The starting design is an antibody Fv modelled against a helix-turn-helix protein from Saccharopolyspora spinosa.

Target: MPSDAQPTKMAGMEILGVKPRDVVEFVTLMRRLKQESQLTYRQLEERAAARGEILARSTLADVLGGKRLPRPELLTAFVHACGRGSEATAWLDALDVIARREALEHGLGKADSTG

Starting design: VH: EVQLQQSGAELVKPGASVKLSCTASGFTFTDSSMHWVKQRPEQGLEWIGRIKIFDGNTKYDPKFQGKATITADTSSNTAYLQLSSLTSEDTAVYYCARELGFDYWGQGTTLTVSS VL: DIVLTQSQKFMSTSVGDRVSVTCKASQNVEDFLAWYQQKPGQSPKALIYSARFRFSGVPDRFTGSGSGTDFTLTISNVQSEDLAEYFCQQGNKIPYTFGGGTKLEIK

A model of the two together, with the target as the first chain:
Amino acid sequence: MPSDAQPTKMAGMEILGVKPRDVVEFVTLMRRLKQESQLTYRQLEERAAARGEILARSTLADVLGGKRLPRPELLTAFVHACGRGSEATAWLDALDVIARREALEHGLGKADSTG
Amino acid sequence: EVQLQQSGAELVKPGASVKLSCTASGFTFTDSSMHWVKQRPEQGLEWIGRIKIFDGNTKYDPKFQGKATITADTSSNTAYLQLSSLTSEDTAVYYCARELGFDYWGQGTTLTVSS
Amino acid sequence: DIVLTQSQKFMSTSVGDRVSVTCKASQNVEDFLAWYQQKPGQSPKALIYSARFRFSGVPDRFTGSGSGTDFTLTISNVQSEDLAEYFCQQGNKIPYTFGGGTKLEIK
């Protein structure tokens, strides 16, 4: 049993030819994907709805315009709407790596409001 | 690991048509976009157009409308550039390139149109 | 069409120097600006995407900056293997367009 399935190294978090290292880079890759799709916010919302997914235009605009990570559900809907469904796992894995790095970099969360 | 292998050099007569190929490996072809770029020594690099493999949607530079036809065959992971009514102006090196912000390029195919 | 102007067609430098290649767009392209390196006899190689981010495997001495209409590729600590032509490319509006190129010569 153990010899039948060697785990593949999960280094394949490259999306669009890069491994994003922080929030800014990840969001930049989302903007690249939207630009490659040549779809408007309205068209993306419509395509997501056709799949039974929610991709509100204002929420997507906030993510793409702000320097914060999307929620996994939003990212999934976005990647699907852009026609990249088979890459959704890679995008989600990259999201998870970035989120863990953000947590580590800022320690026990940003307790800066206390001090 | 990502490779874009282009077909060999072509020598063709004016008025003919030619079909150049670009075979992809090392990534999910059906989720990608494939672009074609023309290079001439004195005119530099010119974007011809692109195809979104998933749905076959194409876009072209107006200068190449009617000259170029971009297609793809998902069963062979191959994108094609067909050029019609060839003239000496079509003599160039033609590249396929993956994704906007062209992270990977093929090796190029030299087309010579000779009277 | 959006015209990308690389005002210096040729630049000459020495190993160890810092050089800057400029690219000016006729219209705002936001950060949808890429840089490529093409060595003699080779296909273009991707260096920078979205104005300032390096592709995998690109040395740290290549840096991109700028947004909107004015962009710069800076090569610090120039090496002999950097002998190449450098092109900018905008991906904001179809048709996508390239700059005319800057040939970097190493003395």

Binder residues carry H: for the heavy chain or L: for the light chain, while target residues have no prefix. Numbering is sequential along each chain. The light chain lies along the target helix running from E25 to Q35 and reaches the loop around V18. The heavy chain meets the end of that helix at E36 and the neighbouring stretch from R84 to E87. All structures and binding effects here are computed from modelled interfaces, not measured.

## Candidate 1

L:F32 in CDR-L1 rests against R31 and Q35, and L:F55 in CDR-L2 against V18. What happens when both gain a hydroxyl, with F to Y at positions L:32 and L:55?

Result: The pair is predicted to be highly damaging, and the Fv cannot be placed reliably. A hydroxyl may be hard to accommodate at either snug contact, but the two effects cannot be separated.

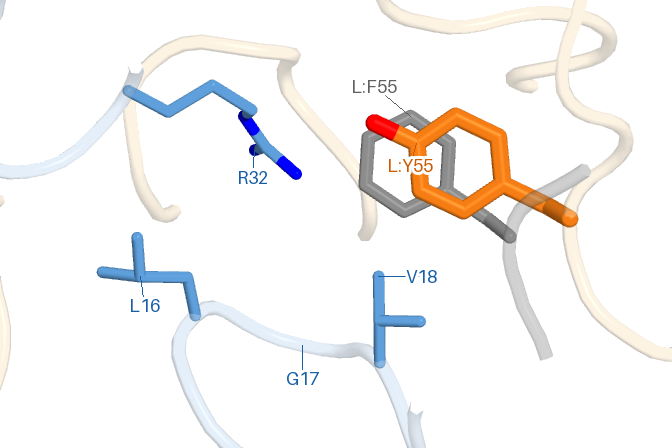
F to Y at L:55 near target L16, G17, V18 and R32, with the old side chain gray, the new one orange and target residues blue. In every panel, a dashed line is a polar contact in that particular model; only those that persist from model to model count as bonds in the text.

## Candidate 2

L:F53 lies against E25 and T28, while the backbone of L:N92 hydrogen-bonds to Q35. How do F to H at position L:53 and N to K at position L:92 fare?

Result: This candidate ranks far worse, with no dependable binding geometry. Histidine may cover the helix less well than phenylalanine, or lysine may be unwelcome near an arginine-bearing surface.

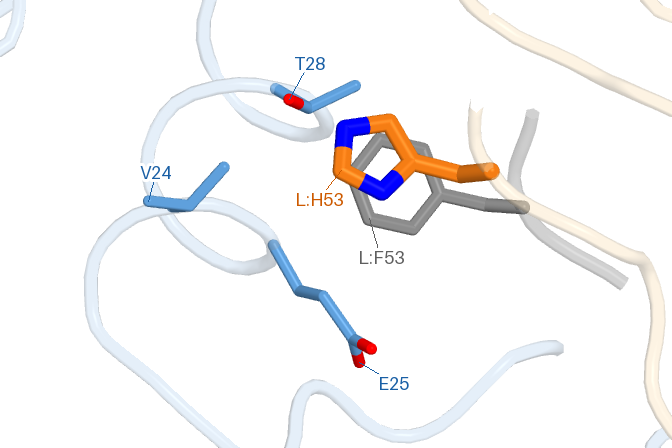
F to H at L:53 beside target V24, E25 and T28.

## Candidate 3

H:F54 has no steady target contact. H:L100 touches Q35 and E36 and hydrogen-bonds through its backbone to R32 and E36, while L:D31 forms a salt bridge with R31. What follows from F to M at position H:54, L to T at position H:100 and D to I at position L:31?

Result: The combination is predicted to be severely damaging, leaving the placement uncertain. Shrinking a central leucine and removing a charge pair are both plausible causes.

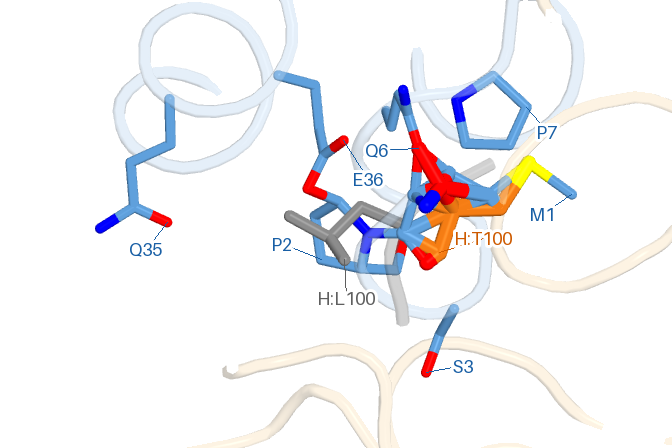
L to T at H:100, drawn with target M1, P2, S3, Q6, P7, Q35 and E36.

## Candidate 4

H:E99 in CDR-H3 pairs with R84 but sits near the like charges of E36 and E87. L:S56 hydrogen-bonds to E14. What is the effect of E to R at position H:99 with S to A at position L:56?

Result: The candidate ranks worse. H:R99 touches L16 and pairs with E87, but now shares its charge with nearby R84. L:A56 makes no lasting contact, and the bonds from H:H35 to E36 and from H:D103 to G17 disappear. The new salt bridge apparently does not repay these losses.

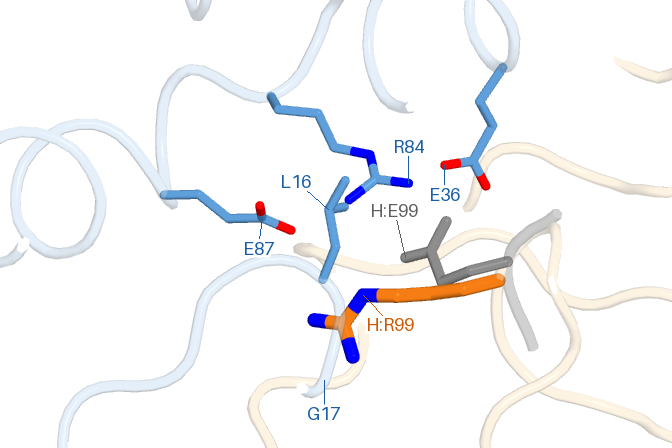
E to R at H:99 among target L16, G17, E36, R84 and E87.

## Candidate 5

L:F32 meets R31 and Q35, L:S50 grazes T28 and R32, and L:F55 meets V18. How does the design respond to F to G at position L:32, S to R at position L:50 and F to L at position L:55?

Result: It ranks far worse, and no trustworthy complex emerges. Two aromatic rings are gone, and a bulky positive side chain may crowd R32, so any of the three could be responsible.

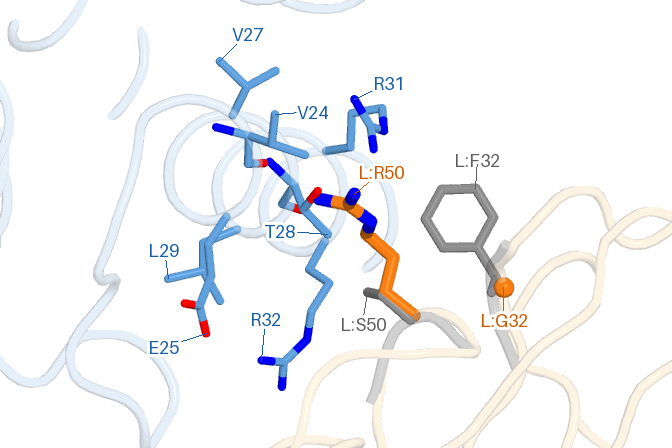
S to R at L:50 and F to G at L:32, overlaid on the earlier pose near target E25, T28, R31 and R32.

## Candidate 6

H:G101 only brushes R32, and L:D31 pairs with R31. What do G to E at position H:101 and D to R at position L:31 bring?

Result: Together they are predicted to be highly damaging, with no well-defined docking. The charge reversal would put arginine against arginine, and there may be little room for a side chain at H:101.

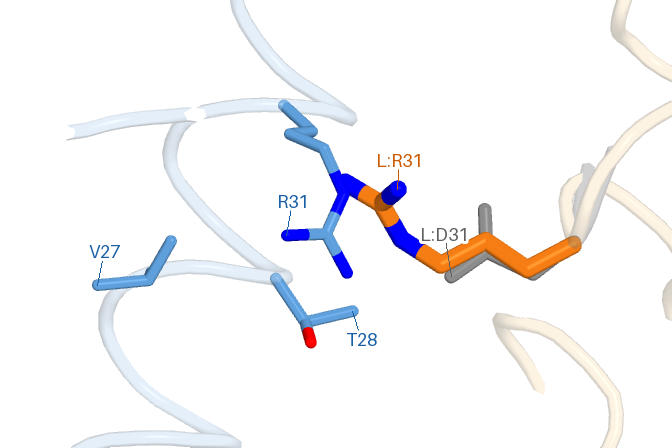
D to R at L:31, overlaid on the earlier pose beside target V27, T28 and R31.

## Candidate 7

H:K52 in CDR-H2 hydrogen-bonds to the backbone of S37, H:T58 has no steady contact, and H:E99 pairs with R84 between E36 and E87. How do K to H at position H:52, T to I at position H:58 and E to D at position H:99 compare with the start?

Result: They are predicted to be advantageous, and this becomes the best design so far. H:H52 hydrogen-bonds to the side chain and backbone of E36 and leans on S37. H:D99 keeps the R84 salt bridge without approaching E87, and H:F54 now reaches G83. H:I58 stays off the target. Reduced repulsion and a closer CDR-H2 fit may both contribute.

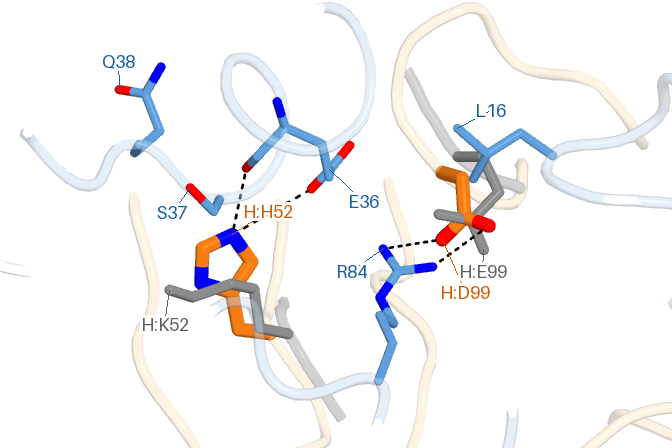
E to D at H:99 and K to H at H:52, with target E36, S37, Q38 and R84.

## Candidate 8

In the best design so far, L:F32 rests on Q35 and L:R54 sits near the like-charged R21. What comes of F to S at position L:32 with R to E at position L:54?

Result: The pair ranks far worse and yields no reliable arrangement. Glutamate should suit R21 electrostatically, which points toward the lost ring, although neither mutation is tested alone.

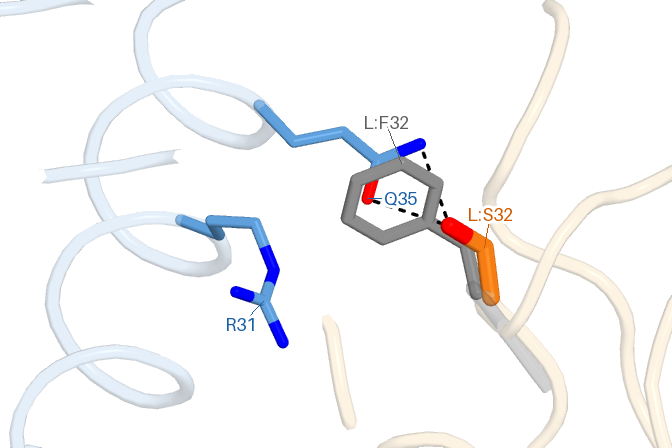
F to S at L:32 beside target R31 and Q35.

## Candidate 9

L:D31 forms its salt bridge with R31, and L:I94 in CDR-L3 touches Q38. What changes with D to E at position L:31 and I to L at position L:94?

Result: This candidate ranks better, and both mutations are carried forward. L:E31 still pairs with R31, and L:L94 still touches Q38. The contacts do not explain the gain, though longer reach or a different branching pattern may ease the fit.

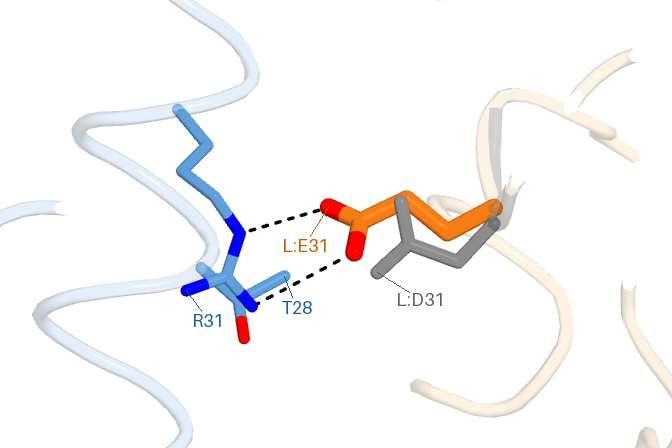
D to E at L:31 near target T28 and R31.

## Candidate 10

H:D99 pairs with R84 but now lies near E87. H:D103 touches L16 and G17 and hydrogen-bonds to the G17 backbone. How does the design fare with D to S at position H:99 and D to P at position H:103?

Result: Removing both acids is predicted to be advantageous, giving a new best design so far. H:S99 hydrogen-bonds to R84, H:P103 rests on G17, and H:R98 gains a salt bridge with E87. H:D31 loses bonds to R84 and E87, and H:H52 loses one to E36. Less negative charge near the target's glutamates may outweigh those losses, and proline may steady the loop.

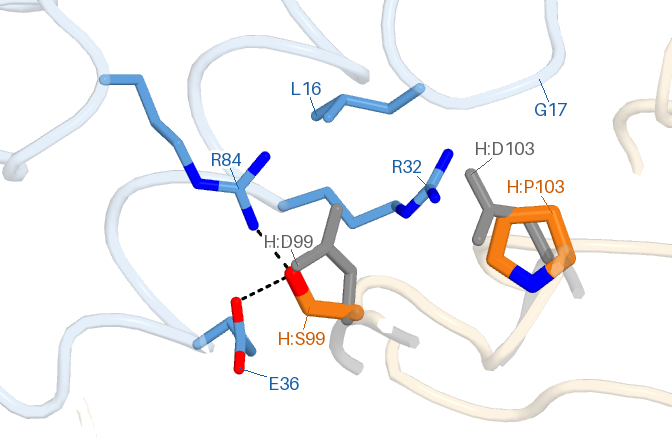
D to S at H:99 and D to P at H:103, with target L16, G17, R32, E36 and R84.

## Candidate 11

H:T28 in CDR-H1 both touches and hydrogen-bonds to S86, while L:F32 lies on Q35. What is the effect of T to S at position H:28 with F to Y at position L:32?

Result: The candidate ranks far worse than the best design so far. H:S28 only skims S86, whereas L:Y32 keeps the Q35 contact. The weakened hold on S86 is the visible loss, but tyrosine at L:32 also appears in candidate 1 and may share the blame.

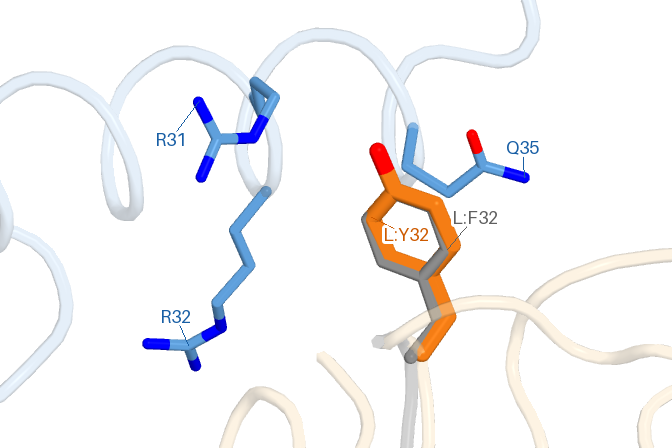
F to Y at L:32 beside target R31, R32 and Q35.

## Candidate 12

The framework residue L:Y49 covers V18, L29 and R32 and hydrogen-bonds to E25. L:L94 touches Q38. What follows from Y to L at position L:49 and L to H at position L:94?

Result: The pair is predicted to be damaging. L:L49 keeps V18 and R32 but loses L29 and E25. L:H94 adds a hydrogen bond to Q38 while L:Y96 loses its own, and the salt bridge from H:D55 to R47 goes. New contacts from H:D31 to R84 and L:F32 to R32 seem insufficient to compensate. Tyrosine probably suits L:49 because it offers both a broad ring and a hydroxyl.

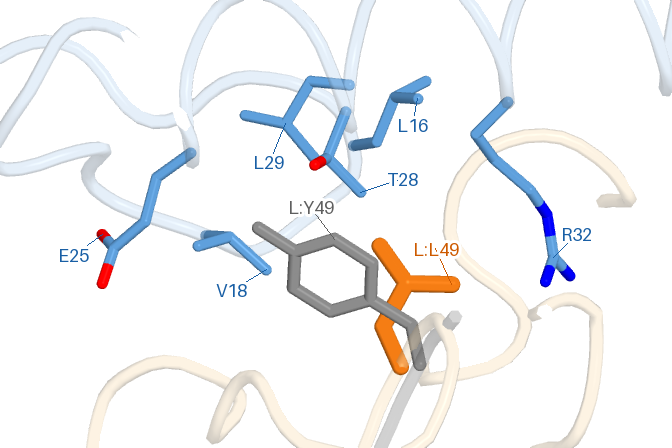
Y to L at L:49 among target V18, E25, L29 and R32.

## Candidate 13

H:R98 pairs with E87 while lying near the like-charged R84, and H:Y104 hydrogen-bonds to the G17 backbone. How do R to V at position H:98 and Y to F at position H:104 fare?

Result: They are predicted to be tolerated, ranking about the same, and are not carried forward. H:V98 has no steady target contact, and H:F104 settles against L16 and G17. Attraction and repulsion vanish together at H:98, and nonpolar contact replaces a hydrogen bond at H:104, so the effects may cancel.

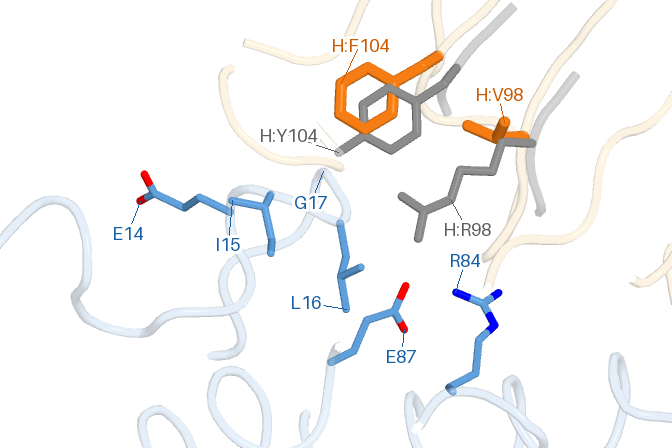
Y to F at H:104 and R to V at H:98, with target L16, G17, R84 and E87.

## Candidate 14

H:S33 lightly contacts E36 and R84, and H:S99 hydrogen-bonds to R84. H:L100 nestles against R32, L33 and E36, with a backbone bond to R32. What happens with S to T at position H:33, S to K at position H:99 and L to I at position H:100?

Result: This set ranks far worse. H:T33 bonds to R84, and H:K99 touches L16 and pairs with E87, but H:I100 only grazes R32 and E36. A side chain branched close to the backbone may fit poorly at H:100, as with threonine in candidate 3. The long lysine could also displace the loop.

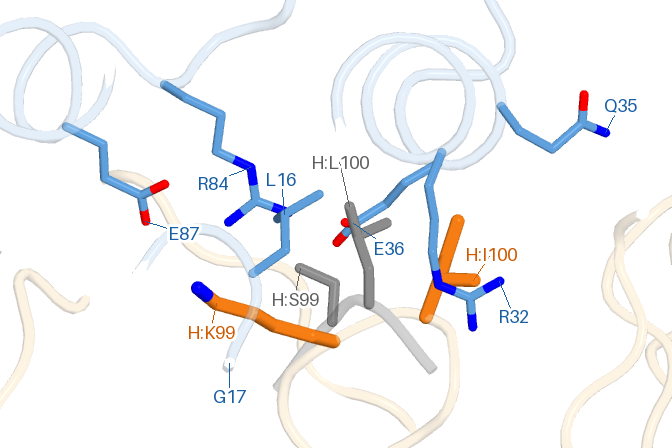
L to I at H:100 and S to K at H:99, with target L16, R32, E36, R84 and E87.

## Candidate 15

H:S99 hydrogen-bonds to R84, and L:F53 lies across E25 and T28. What is the effect of S to R at position H:99 with F to N at position L:53?

Result: The pair is predicted to be highly damaging. H:R99 reaches L16 and forms salt bridges with E36 and E87, and H:S33 gains a bond to R84. However, the arginine sits near R84, H:D31 loses contacts with R84 and G85, and H:L100 leaves E36. L:N53 scarcely reaches the helix. Crowding at H:99 and the missing ring probably outweigh the added charge pairs.

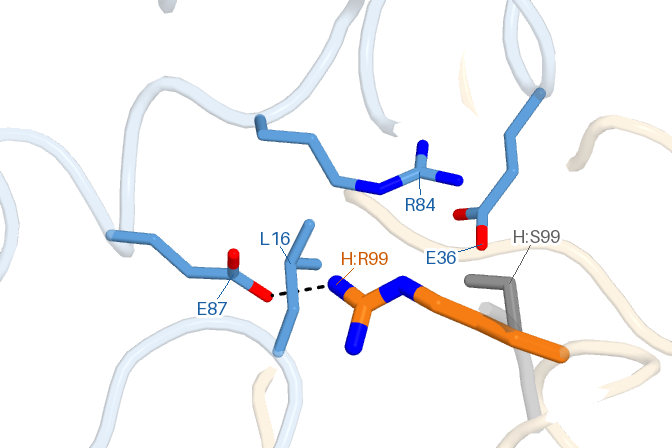
S to R at H:99 among target L16, E36, R84 and E87.

## The overall best design

Candidate 10 ranks best overall, far better than the start, and its interface is modelled with confidence. Its heavy chain carries K to H at position 52, T to I at position 58, E to S at position 99 and D to P at position 103. Its light chain carries D to E at position 31 and I to L at position 94.

Final design: VH: EVQLQQSGAELVKPGASVKLSCTASGFTFTDSSMHWVKQRPEQGLEWIGRIHIFDGNIKYDPKFQGKATITADTSSNTAYLQLSSLTSEDTAVYYCARSLGFPYWGQGTTLTVSS VL: DIVLTQSQKFMSTSVGDRVSVTCKASQNVEEFLAWYQQKPGQSPKALIYSARFRFSGVPDRFTGSGSGTDFTLTISNVQSEDLAEYFCQQGNKLPYTFGGGTKLEIK

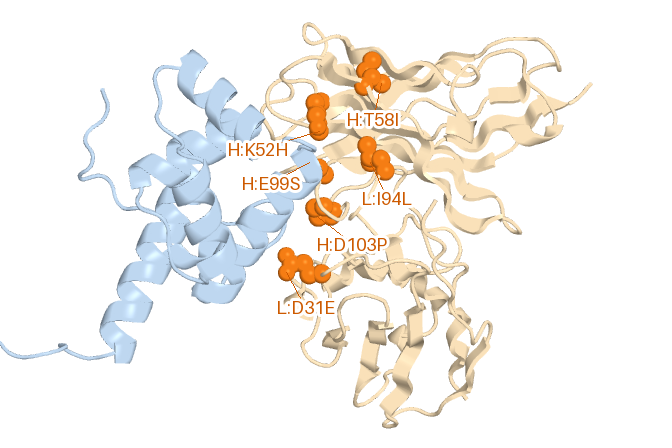
The final complex, with the target pale blue, the binder pale orange and side chains that differ from the start as orange spheres.

## What this target wants

Because every candidate combines mutations, preferences at single positions remain inferences. Along the helix from E25 to Q38, the predictions favor aromatic cover from L:F32, L:Y49 and L:F53, with L:F55 over V18. They also favor an acid at L:31 facing R31, leucine at H:100 against R32, L33 and E36, and leucine at L:94 beside Q38.

Near R84 and E87, where opposite charges sit together, the predictions favor a small neutral hydrogen-bonding residue at H:99, accompanied by proline at H:103. The best design also holds S86 with H:T28 and H:D31, and S37 with H:H52. H:98 and H:104 appear more forgiving.

The predictions argue against long positive side chains at H:99, threonine or isoleucine at H:100, losing the acid at L:31, and shrinking the light-chain rings. Even adding a hydroxyl at L:32 appears only in candidates that rank far worse.